# Designing a minibinder for a Leptospira cyclic nucleotide-binding domain protein

The target is a cyclic nucleotide-binding domain protein from Leptospira.

Target sequence: MSIPKKDNRINIFDFVNTVPTKTFKRGEIIVREGDPSNEKMYFILSGILSVGMGAPDQGNFHEVRKLSTGEFFGEIALISAHPRAMTVFIESDRAQLGILDKQNLIRIANSNPMFVYALLQTYVERLIEAEQKLKDLTEVSDGT

Starting binder: MPRRRRLTREEREELRRDLEELRRAMAELEEEGEELLRNGPEDGLEAFARIARRIDAAIARLTAAQ

Computed backbone of the complex, before any changes:
Amino acid sequence: MSIPKKDNRINIFDFVNTVPTKTFKRGEIIVREGDPSNEKMYFILSGILSVGMGAPDQGNFHEVRKLSTGEFFGEIALISAHPRAMTVFIESDRAQLGILDKQNLIRIANSNPMFVYALLQTYVERLIEAEQKLKDLTEVSDGT
Amino acid sequence: MPRRRRLTREEREELRRDLEELRRAMAELEEEGEELLRNGPEDGLEAFARIARRIDAAIARLTAAQ
Repeated sequence: MSIPKKDNRINIFDFVNTVPTKTFKRGEIIVREGDPSNEKMYFILSGILSVGMGAPDQGNFHEVRKLSTGEFFGEIALISAHPRAMTVFIESDRAQLGILDKQNLIRIANSNPMFVYALLQTYVERLIEAEQKLKDLTEVSDGT
Repeated sequence: MPRRRRLTREEREELRRDLEELRRAMAELEEEGEELLRNGPEDGLEAFARIARRIDAAIARLTAAQ
């Protein structure tokens, strides 16, 4: 049977009542590149966020991607305690985020197997992006 | 911190091998999805995070090489 809609994203209603949420305004910086982990990751309930290198309040921000409802960020810093890899800030007028600590992450992963699959799928897509970037750099060098 | 304009051929080959290893590791995690849950998601999440961090590092390195 062919499913017309791929359902690899996390269903936001499966756990929204079990984690703290917070509303943010346009321009608020949620995490900043290079900051130490505050042992939290975020899940987007509504709004549009921008992710990239640098900082918007320092005039050197370079967007890598946008995130919206059903997407997440900060997972590596939560799981492995590494410094934040990129800056994330609110681009829409408002955004509502679910806030997960490690205990809640593990609880949700145990009760919602598709959550773990969504994490994996996100990074499969990023791996493909990295491969394409490398191919592009190699082809330019070899063609010259 | 020194500015990097382009990756050397050796650096590109190293990244190519790393990405190939990461692809195999991710495929194993996806194929072993049931095993990931059976062993407790904490262990699977740690394995995932190690791979994910290397993927993000590769992207950052490739982006800076523009």

All structures and binding effects described here, however plausible, are computed and have not been measured.

Variant 1. L22M and D56Y change the starting binder, our first template. L22 only grazes the target's L127, while D56 hydrogen-bonds to its Y123 and forms a salt bridge with its R126. Affinity is estimated to be far lower than the template's. M22 packs against L127, but Y56 turns to the target's E75 and I76. Losing both of the aspartate's partners is the likely cost, though the changes are not tested separately.

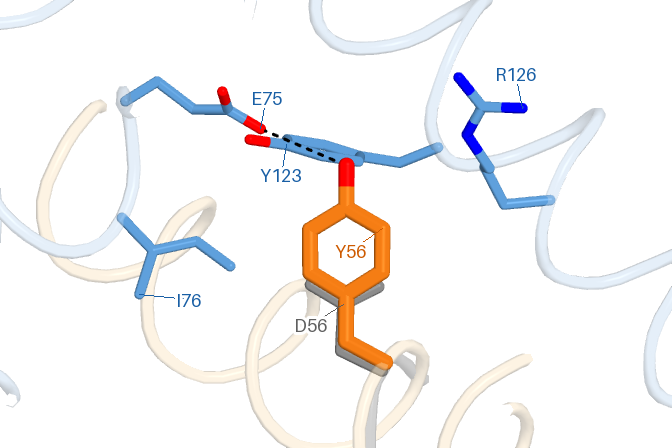
D56Y with target E75, I76, Y123 and R126, showing the old side chain in gray, the new in orange and the target's residues in blue. These views use one predicted model apiece and draw its polar contacts as dashes; only those that persist from model to model count as bonds in the text.

Variant 2. F48Y adds a hydroxyl to a ring that lies against the target's I79, L119, L120 and Y123. Predicted affinity is maintained, and F48 stays. Tyrosine keeps that packing and hydrogen-bonds to the target's E75, but binder D56 loses its salt bridge and binder M26 leaves target L120. The gains and losses may cancel.

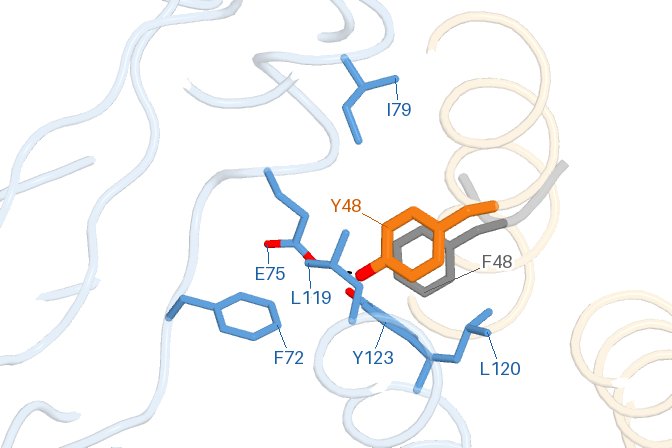
F48Y with target E75, I79, L119, L120 and Y123.

Variant 3. A52L enlarges a small residue on the binder's second helix that touches the target's I76 and Y123. Scored against the target, it shows a large predicted loss in affinity. No reliable bound arrangement emerges. Alanine probably lets the helix approach closely, leaving too little room for leucine.

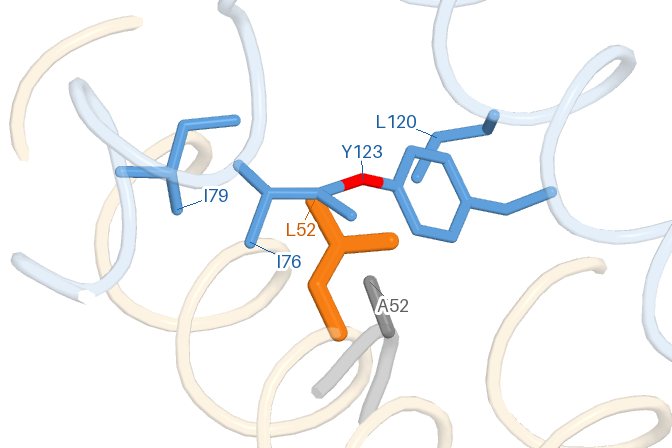
A52L with target I76, I79, L120 and Y123.

Variant 4. L15Y alters a first-helix leucine resting on the target's L134. The variant's affinity is estimated to fall well below the template's. Tyrosine still touches L134, so the contacts do not explain the drop.

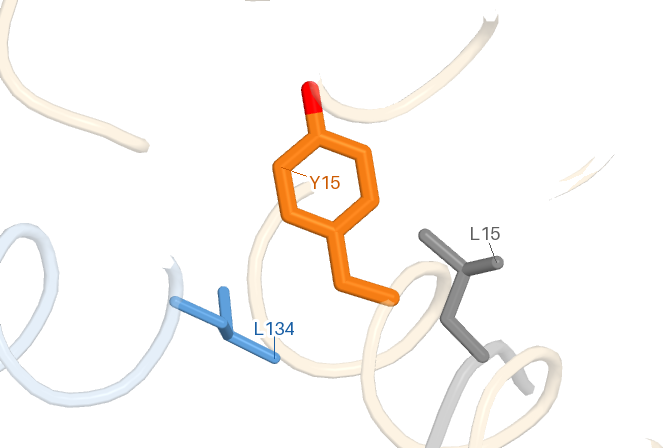
L15Y with target L134.

Variant 5. A49K replaces an alanine that sits against the target's I79. Predicted affinity decreases sharply. The model cannot place this binder with confidence; a long, charged side chain probably fits poorly against a close hydrophobic surface.

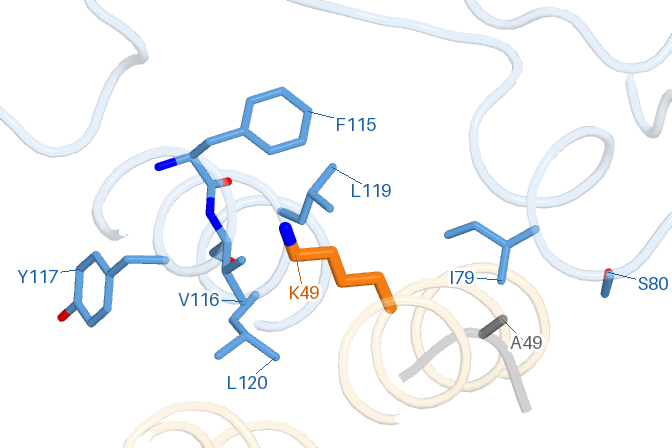
A49K laid onto the template's pose, with target I79, S80, L119 and L120.

Variant 6. L62F changes a leucine nestled among the target's A130, K133 and L134. The prediction is a large loss in affinity, with no dependable binding position. Both side chains are hydrophobic, so the larger, rigid ring is probably the wrong shape for this site.

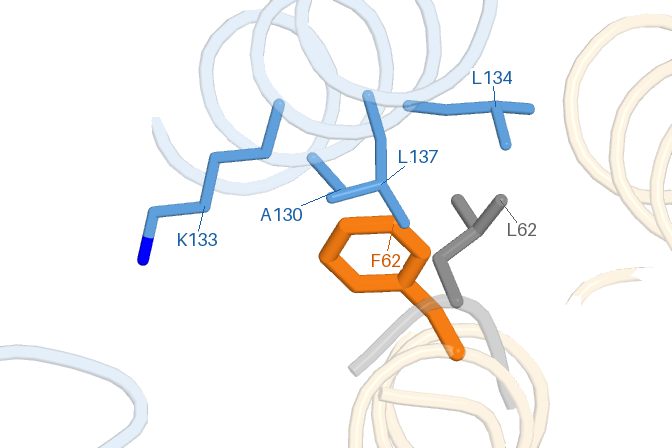
L62F with target A130, K133, L134 and L137.

Variant 7. A64L changes an alanine near the end of the binder's second helix that has no lasting contact with the target. Affinity is estimated to be higher, and this variant becomes the template. Leucine reaches M53 and H62 on the target's strands. Covering this extra surface probably outweighs the contacts lost between binder R12 and target T138, and binder M26 and target L120.

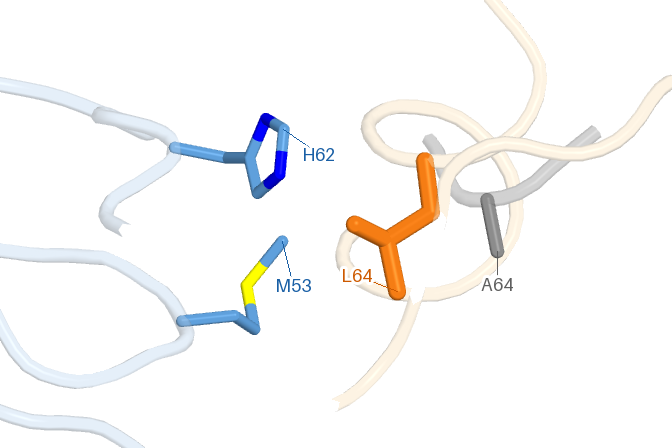
A64L with target M53 and H62.

Variant 8. R4T shortens a residue in the binder's N-terminal loop that leans on the target's H62. Computed affinity holds steady, and the template keeps R4. Threonine only brushes H62, suggesting that this loop contact contributes little.

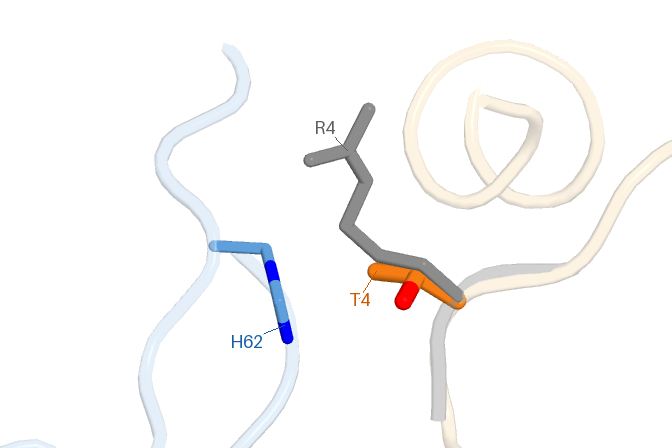
R4T with target H62.

Variant 9. L19Q and L37V both alter the first helix. L19 packs against the target's A130, E131 and L134, whereas L37 has no consistent partner in this template. The pair gives a large predicted loss in affinity. Q19 retains only L134, V37 meets the target's Y117, and binder R23 loses target L127 and its salt bridge to E131. A polar residue at 19 may unseat the helix, although L37V could share the blame.

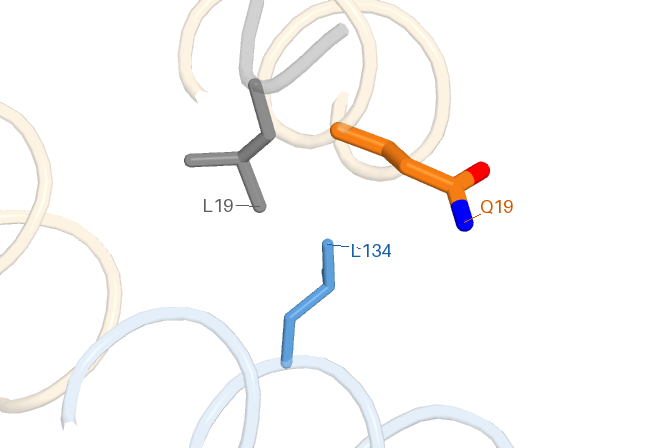
L19Q with target L134, the template laid onto the variant's pose.

Variant 10. L45Q and L62F change opposite ends of the second helix. L45 touches the target's I79 and L105, and L62 its A130, K133 and L134. Estimated affinity is far lower than the template's, and no convincing complex forms in the model. Glutamine seems ill-suited to a hydrophobic patch, but L62F alone did similar harm in variant 6, so the effect of L45Q is unknown.

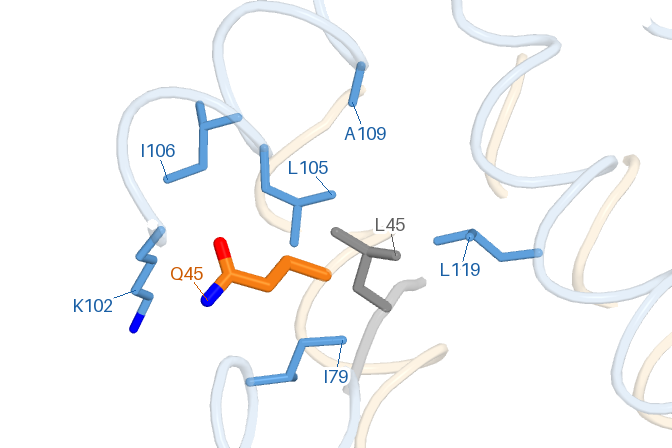
L45Q with target I79, K102, L105 and I106.

Variant 11. P2S and E30F change two peripheral residues. P2 skims the target's E33, N60 and H62, and E30 skims its V124. Predicted affinity is essentially unchanged, and neither change is kept. S2 stays marginal, while F30 packs against the target's Y117, L120 and V124. Binder M26 trades V124 for L120, so the ring may partly redistribute existing packing.

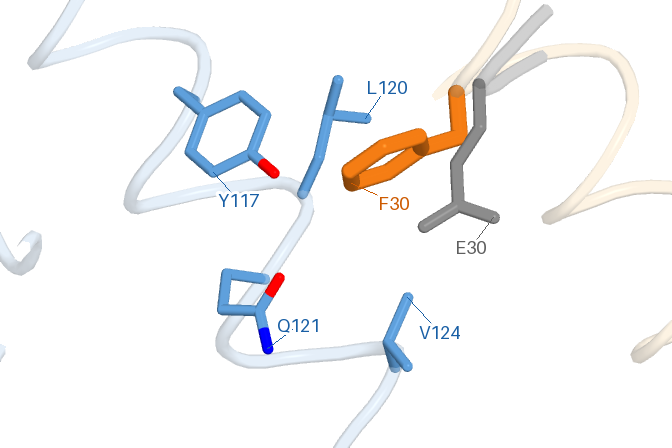
E30F with target Y117, L120, Q121 and V124.

Variant 12. I59L and L62A alter neighbors on the second helix. I59 touches the target's V64, R126 and A130, and L62 its A130, K133 and L134. The computed result is a large loss in affinity. L59 leaves R126 and picks up the target's E129 and K133, while A62 keeps only K133. The space vacated at 62 is a plausible cause, though I59L may contribute.

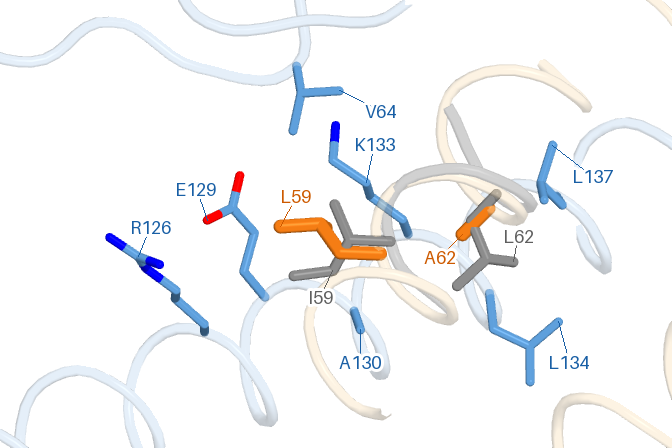
I59L and L62A with target V64, R126, E129, A130, K133 and L134.

Variant 13. L29V shrinks a residue touching the target's L120, and G33W enlarges one with no regular contact. Affinity is estimated to be close to the template's, which is retained. V29 nearly loses L120, while W33 covers it along with the target's V116, perhaps compensating. Binder F48 also slips off target I79.

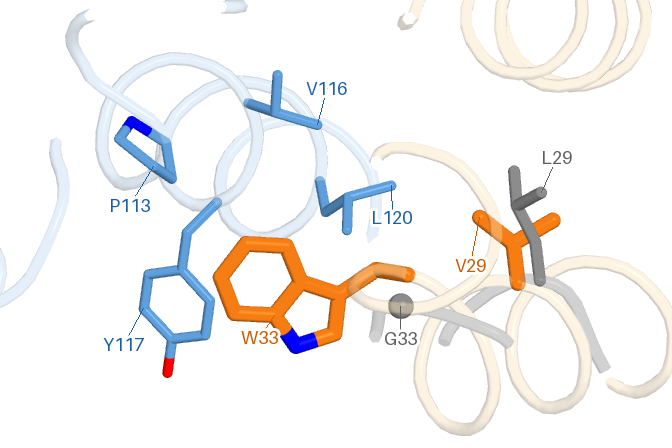
G33W and L29V with target P113, V116, Y117 and L120.

Variant 14. N39D changes a loop residue with no stable target contact, and I59N replaces the isoleucine against the target's V64, R126 and A130. Predicted affinity increases, and both changes enter the template. D39 still has no partner. N59 keeps its packing on A130 and hydrogen-bonds to the target's K133 and to the backbone of R126 and A130. These bonds probably explain the gain, since an amide can satisfy polar groups that isoleucine cannot, but I59N is never tested alone.

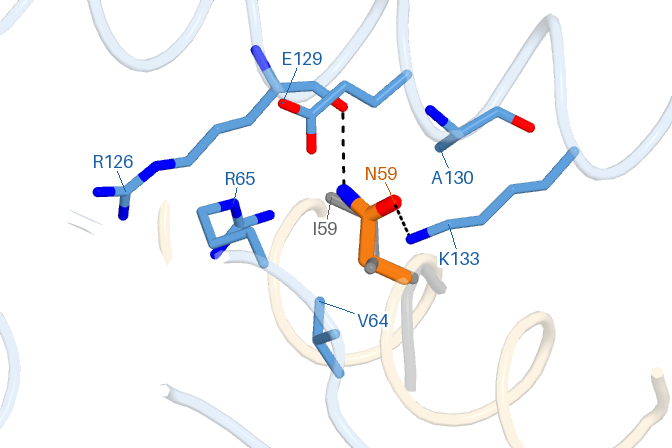
I59N with target V64, R126, E129, A130 and K133.

Variant 15. G44A and A58V enlarge two second-helix residues. G44 makes no persistent target contact, and A58 only grazes the target's A130. The prediction is no appreciable change in affinity, so the template stands. Neither new side chain gains a contact. Binder E46 and D56 lose their salt bridges to target K102 and R126, suggesting that these are not decisive.

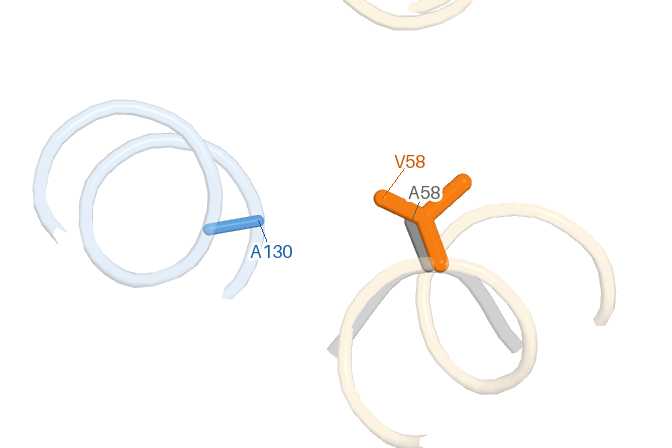
A58V with target A130.

Variant 16. R23L and L37A shorten two first-helix residues. R23 packs against the target's L127 and pairs with its E131, and L37 now rests on its P113 and V116. Affinity is estimated to be lower than the template's, and both changes are dropped. L23 keeps L127 but cannot form the salt bridge, while A37 loses both partners. Either loss could account for the decline.

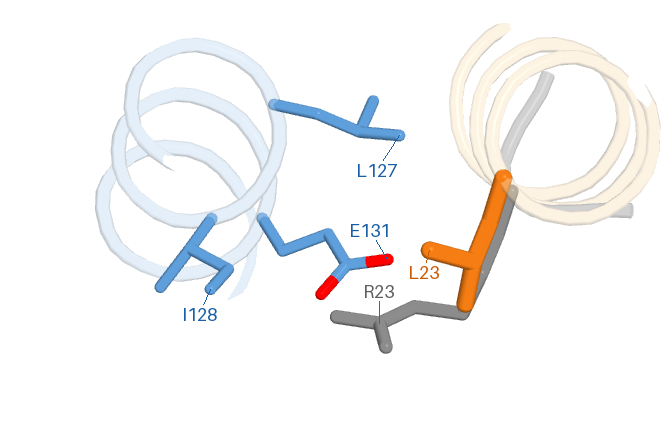
R23L with target L127, I128 and E131.

The best design is variant 14, which carries N39D, I59N and A64L. It has a confidently modelled interface and is predicted to bind more tightly than the starting binder.

Final binder: MPRRRRLTREEREELRRDLEELRRAMAELEEEGEELLRDGPEDGLEAFARIARRIDAANARLTLAQ

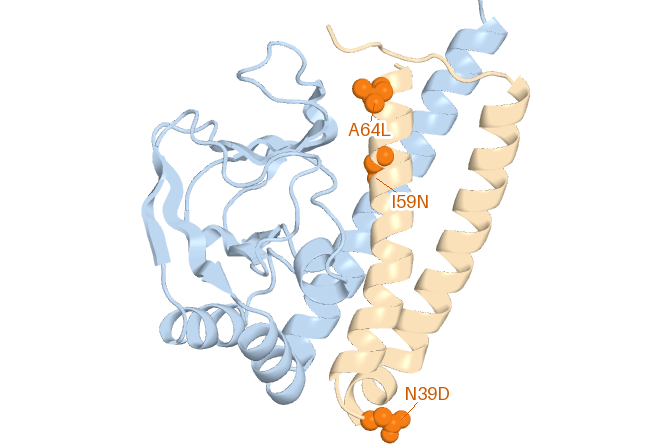
The final complex, with the target in pale blue, the binder in pale orange and the side chains that differ from the start as orange spheres.

The predictions favor a binder whose two helices lay hydrophobic side chains along the target's helices. Binder L45 covers target I79 and L105, and an aromatic ring at 48, phenylalanine or tyrosine, covers I79, L119, L120 and Y123. Binder M26 and I55 flank target Y123, while L19 and L62 cover target A130 and L134. Alanine is favored at binder positions 49 and 52, facing target I79, I76 and Y123, and leucine at 64, reaching target M53 and H62.

The favored polar residues, all inferred from paired changes, are binder D56 for target Y123 and R126, N59 for target K133 and the nearby backbone, and R23 for target E131. Extra bulk at binder positions 30, 33, 44 and 58 brings no predicted benefit in the combinations tried. The predictions argue most clearly against lysine at 49, leucine at 52, tyrosine at 15 and phenylalanine at 62, and more tentatively against tyrosine at 56, glutamine at 19 and alanine at 62.